Side-chain swaps in a minibinder against a Eubacteriales primase-associated protein

The starting design is a 63-residue minibinder that rests two helices against strands and loops of its target, a DNA primase/nucleoside triphosphatase C-terminal domain-containing protein from Eubacteriales. All structures and binding outcomes here are computed, not measured.

Target sequence: METVKRSSNNVIEFLQSEGYIRFKADSEASSKALYEAYQRWCEDNAQKPMSANRLSSELAQNESLYNVEATNNVYAAGKWVRGFIGVEVLSLLPY

Starting design: SIPPSQVSDRTYRAMIRWGRKNAPKELLPYYRAYADARGPEEKQRARIRLIEMLRRLMRAAAQ

Computed backbone of the complex, before any changes:
Amino acid sequence: METVKRSSNNVIEFLQSEGYIRFKADSEASSKALYEAYQRWCEDNAQKPMSANRLSSELAQNESLYNVEATNNVYAAGKWVRGFIGVEVLSLLPY
Amino acid sequence: SIPPSQVSDRTYRAMIRWGRKNAPKELLPYYRAYADARGPEEKQRARIRLIEMLRRLMRAAAQ
């Protein structure tokens, strides 16, 4: 039915979730936008958010697993910022 | 050379990847116009300009 032991690292659970992000080869997302999406997932799932560094490190240390590329040149707010190629934040109606 | 309007998505993505690595500051204003474009017609025009600029940058880098 389920694993009794939940991972103490809810970042992986977020990255496997649906509705907040999508892994797609030509997409991009800033580290800030990814962390904001993670915080929304945490709120919706009664989870305490881990640090932004934990989220970014999981992606950066597992680029092949997620098919992403860490870079300082993601487009956001008119400039290049830190983030990842290969993932995008899904945005619906404002909450 | 292939007209910019006929460049495949695969070639376009490869050109953008080159630009991010090799000329990010020069790429930025053109990528901004593409990323901020509203609607498919404006986005297509911005893509054409972006490809034209990337061809110039690639040519200049080859000198």

On binder helix 1, R13 lies against target D26, R17 forms a salt bridge with target E69, and R20 forms another with target E28. On helix 2, P24, L27, L28 and Y31 gather around target W80, while L28, Y31, R32, A35 and D36 meet target Y75. Each step makes one or two swaps in the reference, meaning the best design so far, and is compared with it. Swaps always name binder residues.

Step 1, R17M/Y31N, likely disfavors complex formation. Methionine cannot keep the salt bridge from helix 1 to target E69, and asparagine lacks the ring with which binder Y31 lies against target Y75 and W80 while hydrogen bonding to E28. The variant has no reliable predicted placement, and either loss could be responsible.

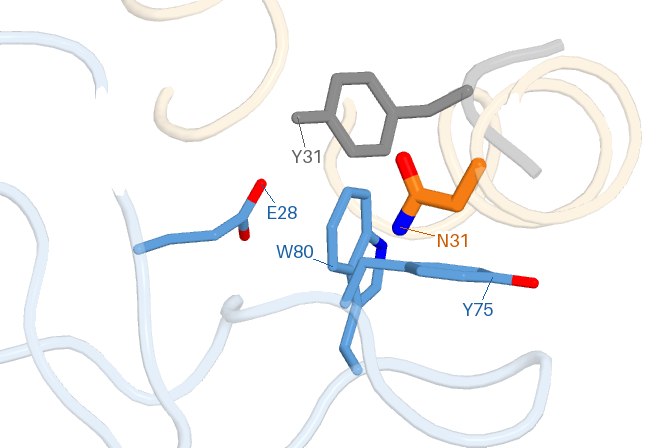
Y31N overlaid on the reference pose near target E28, Y75 and W80, with the old side chain gray, the new one orange and target residues blue. In every panel, a dashed line is a polar contact in that particular model; a bond that most other predictions lack is treated as absent in the text.

Step 2, K25E/R32G, greatly improves predicted affinity for the target. Both positions are on helix 2. Residue 25 only grazes target W80 before and after. Binder R32 lies against target Y75 and G78 and hydrogen bonds to the G78 backbone, whereas glycine just brushes Y75. These contacts do not explain the gain, although both swaps make the binder less positive. The pair is carried forward as the new reference.

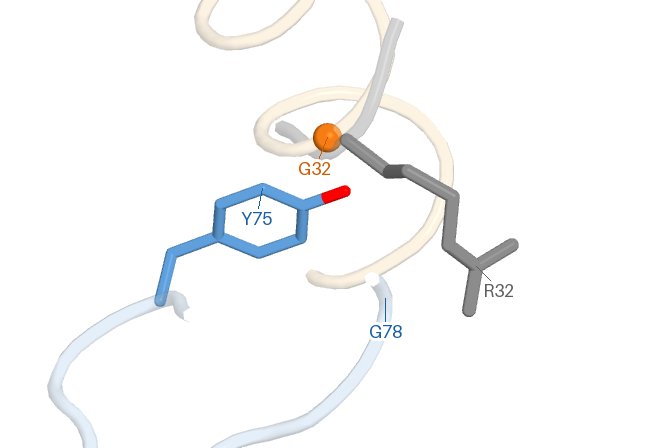
R32G beside target Y75 and G78.

In step 3, the A35I/D36E variant is predicted to be about as good a binder as the reference. Both helix 2 positions still rest on target Y75, glutamate preserves the hydrogen bond that aspartate makes to it, and binder R20 adds packing against target N73. This patch seems to accept larger side chains of similar chemistry without rewarding them. Neither swap is kept.

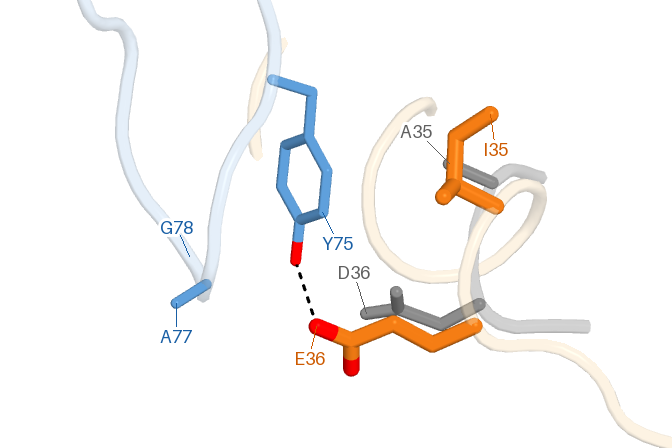
A35I/D36E with target Y75, A77 and G78.

Step 4, L27F/Y31E, is computed to be strongly affinity-reducing. In the reference, both helix 2 residues touch target W80, and the variant finds no convincing pose. Glutamate removes an aromatic ring and puts a negative charge where tyrosine hydrogen bonds to target E28, so repulsion is plausible. The bulkier phenylalanine may also contribute.

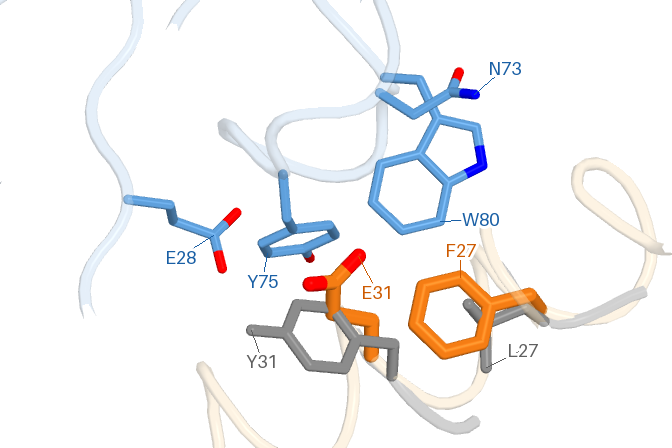
L27F/Y31E overlaid on the reference pose, with target E28, N73, Y75 and W80.

In models of the complex, the step 5 variant, R13K/P24V, binds far less favorably than the reference. Binder R13 leans on target D26, and binder P24 lies against target W80 and hydrogen bonds to it through the backbone. Lysine keeps the charge but changes the shape, while valine removes a rigid ring that often suits the start of a helix. The variant's placement is uncertain, and the two effects cannot be separated.

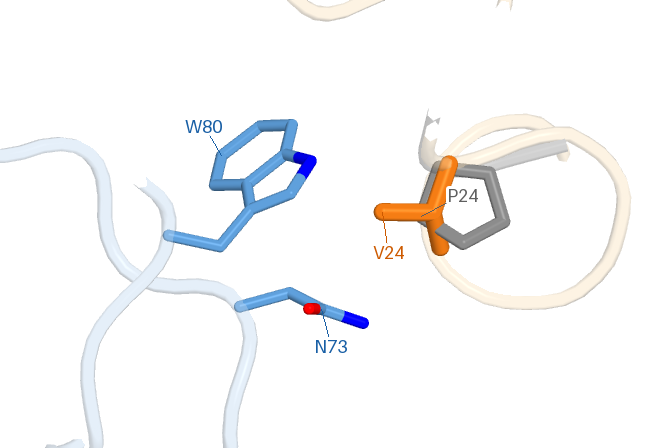
P24V overlaid on the reference pose, near target N73 and W80.

Step 6, R13Q alone, likely disfavors complex formation by a wide margin. A shorter, neutral side chain replaces the arginine next to target D26, and no dependable pose remains. Losing a positive charge beside an acid could matter in this particular sequence, but there are no new contacts against which to check that idea.

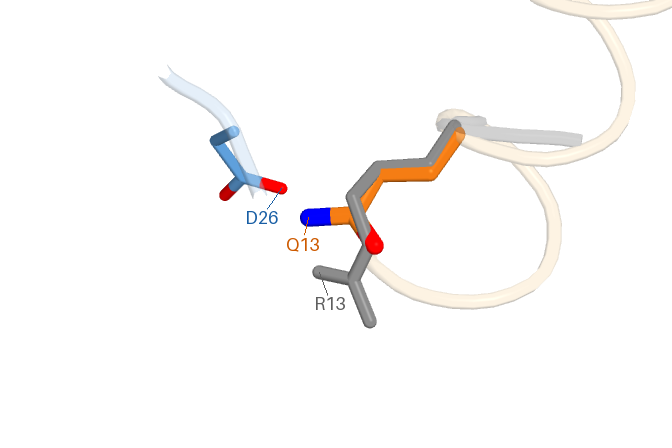
R13Q overlaid on the reference pose beside target D26.

Step 7, R13N/R20V, greatly weakens predicted affinity. Besides changing the neighbor of target D26, it removes a well-connected residue of helix 1. Binder R20 pairs with target E28, hydrogen bonds with N73 and lies against I85. Valine has neither the reach nor the polar groups to replace that side chain, which may be part of why the variant cannot be placed reliably.

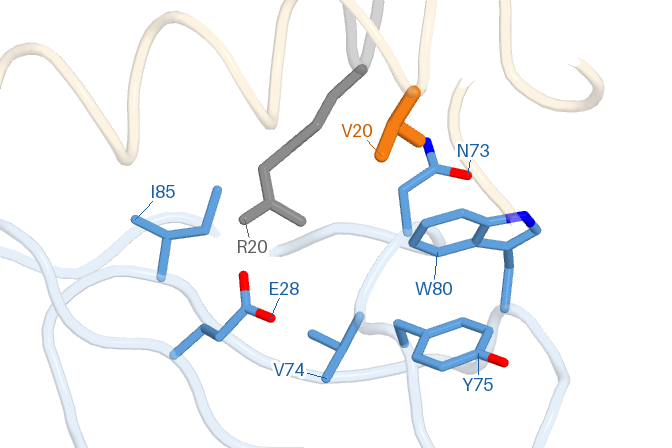
R20V among target E28, N73, V74, Y75, W80 and I85.

Step 8, R13Y/D36L, is modelled as strongly affinity-reducing. Tyrosine brings a bulky ring to the position beside target D26, and leucine cannot make the hydrogen bond from binder D36 to target Y75. With both helices altered and no trustworthy pose, neither swap can be singled out.

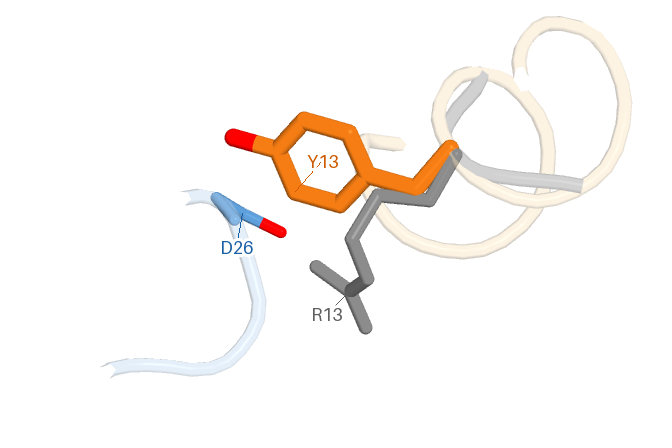
R13Y overlaid on the reference pose beside target D26.

In step 9, the R10A/L27I variant is predicted to be a better binder than the reference. Position 10, on helix 1, has no lasting target contact as either arginine or alanine. On helix 2, isoleucine keeps leucine's contact with target W80, and binder R20 now touches that ring too. A different branching may fit the tryptophan better, or the helix-friendly, uncharged alanine may help indirectly. Both swaps join the reference.

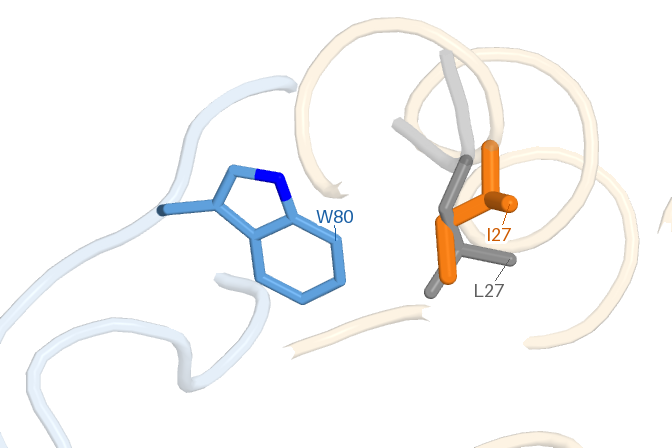
L27I against target W80.

In the modelled complex, the step 10 variant, R13I/Y31M, binds far less favorably than the reference. Isoleucine sets a nonpolar group beside target D26. Methionine is hydrophobic, but offers neither a flat ring for target Y75 and W80 nor a hydroxyl for E28. The pose becomes uncertain, as with the other replacements of binder Y31, though each comes with a second swap.

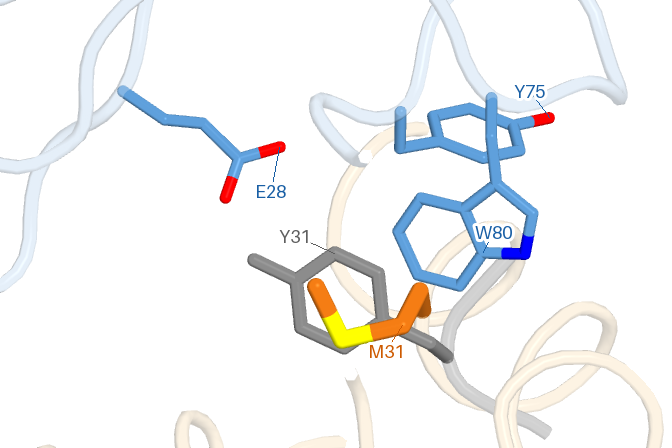
Y31M with target E28, Y75 and W80.

Step 11, Q6G/G32R, likely disfavors complex formation heavily. Binder position 6 lies in a loop and makes no steady target contact either way. The restored R32 regains its packing on target Y75 and its hydrogen bond to the G78 backbone, yet binder Y31 loses its packing against target E28. Arginine may win its own contacts at a neighbor's expense, although a more flexible loop could also be costly.

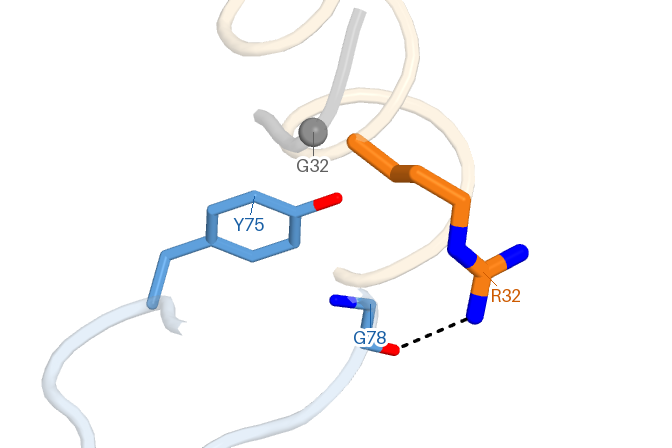
G32R beside target Y75 and G78.

Step 12, R17T/R20A, sharply weakens predicted affinity. Helix 1 gives up the arginines that form salt bridges with target E69 and E28, and alanine is too small to cover the surface that binder R20 meets on target N73, W80 and I85. No clear binding arrangement emerges, which suggests that this acidic region needs long, basic partners.

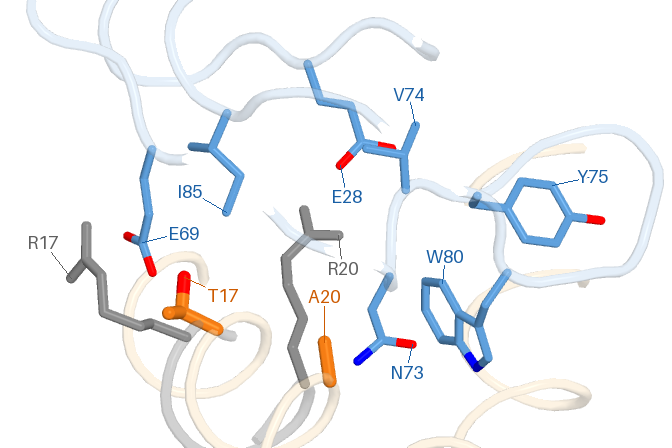
R17T/R20A with target E28, E69, N73, W80 and I85.

In step 13, the E25K variant is predicted to be a worse binder than the reference. Either side chain only skims target W80 from helix 2, so direct contacts do not account for the difference. This single reversal does show that the predictions prefer glutamate here in its own right, perhaps through longer-range electrostatics or because a negative charge stabilizes the start of a helix. Binder E25 stays.

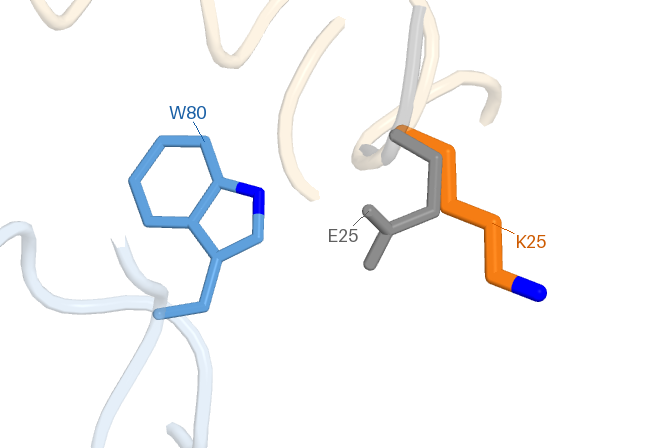
E25K near target W80.

Step 14, R13Q again, is computed to be affinity-enhancing. Glutamine rests on target D26 as arginine does, and binder R17 moves its salt bridge from target E69 to D26. A neutral residue at 13 may free that acid for the arginine one helical turn away. The same swap fares far worse in step 6, and the two backgrounds differ only by R10A/L27I, so its predicted effect depends on one or both of those swaps. Q13 enters the reference.

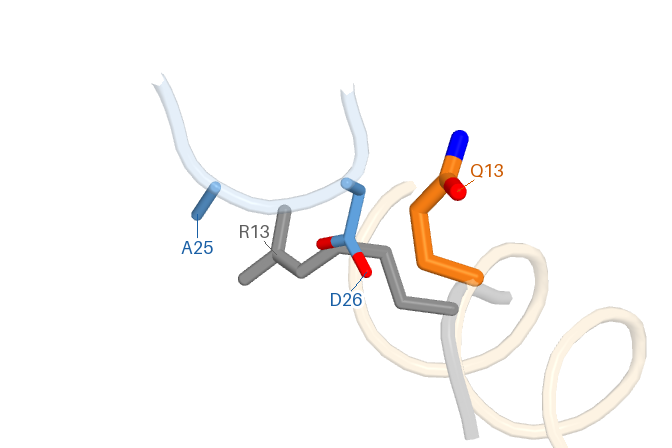
R13Q with target A25 and D26.

In models of the complex, the step 15 variant, R20Y, binds far less favorably than the reference. Tyrosine is large and can hydrogen bond, but it cannot form the salt bridge with target E28, and the variant has no well-defined pose. This lone swap isolates the importance of binder R20, probably for its combination of charge, reach and hydrogen bonding to target N73.

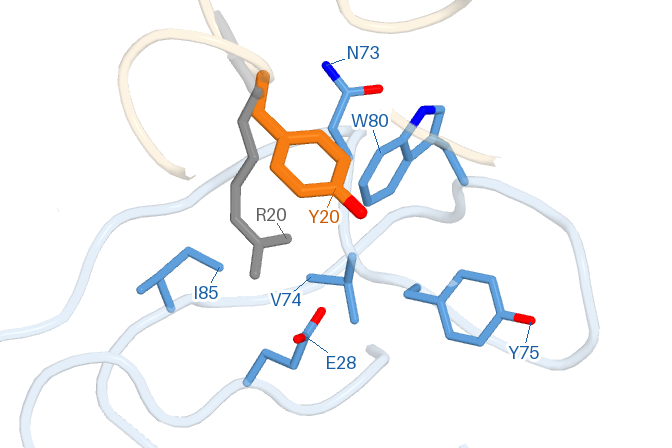
R20Y overlaid on the reference pose, among target E28, N73, W80 and I85.

Step 16, R20H/K21H, likely disfavors complex formation to a large degree. The binder shifts on the target, and the shorter, mostly neutral H20 makes only glancing contact with target E28, N73, W80 and I85. Next along helix 1, H21 gains a hydrogen bond to target E69 where lysine has no steady partner, but binder R17 loses its salt bridge with target D26. The new bond apparently cannot repay these losses, and the reference stands.

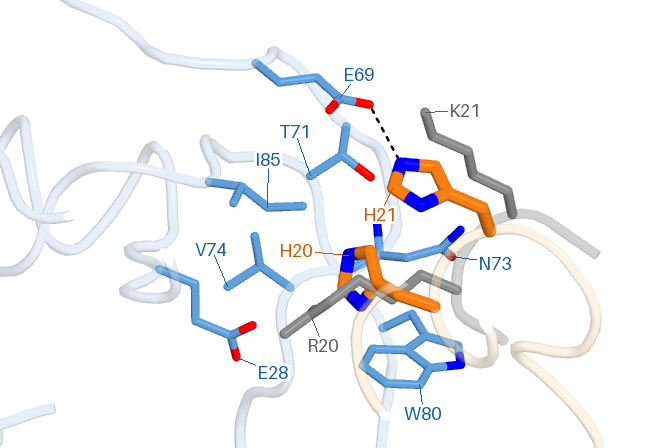
R20H/K21H with target E28, E69, N73, W80 and I85.

The best design overall comes from step 14. It carries R10A/R13Q/K25E/L27I/R32G, has a confidently modelled interface and is predicted to bind far better than the start.

Final design: SIPPSQVSDATYQAMIRWGRKNAPEEILPYYGAYADARGPEEKQRARIRLIEMLRRLMRAAAQ

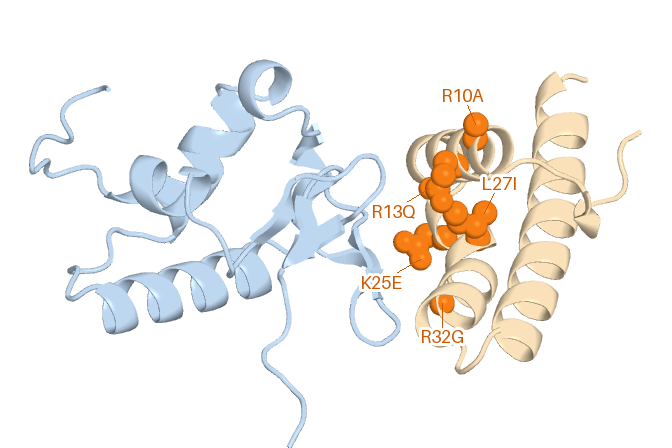
The whole final complex, with the target pale blue, the binder pale orange and the side chains that differ from the start as orange spheres.

Against this target, the predictions favor a binder that meets the acidic residues with well-placed arginines and covers the aromatic pair Y75 and W80. On helix 1, the clearest need is R20, which engages target E28, N73 and I85. Binder R17 supplies a further salt bridge, to target D26 in the final design. Glutamine is preferred at position 13, but only in the background containing A10 and I27.

On helix 2, the favored design surrounds target W80 with P24, the aliphatic I27 and L28, and Y31, whose ring also meets target Y75 and whose hydroxyl suits target E28. Target Y75 accepts a nonpolar residue at binder position 35 and a hydrogen-bonding acid at 36, with no predicted gain from enlarging both. Glutamate is favored over lysine at 25, and glycine appears preferable to arginine at 32, although that swap is never made alone.

The predictions argue against replacing binder R20 and, on the weaker evidence of paired swaps, against giving up Y31, R17 or P24. They also discourage keeping a side chain just because it makes more contacts, or assuming that a swap will behave the same way once other positions have changed.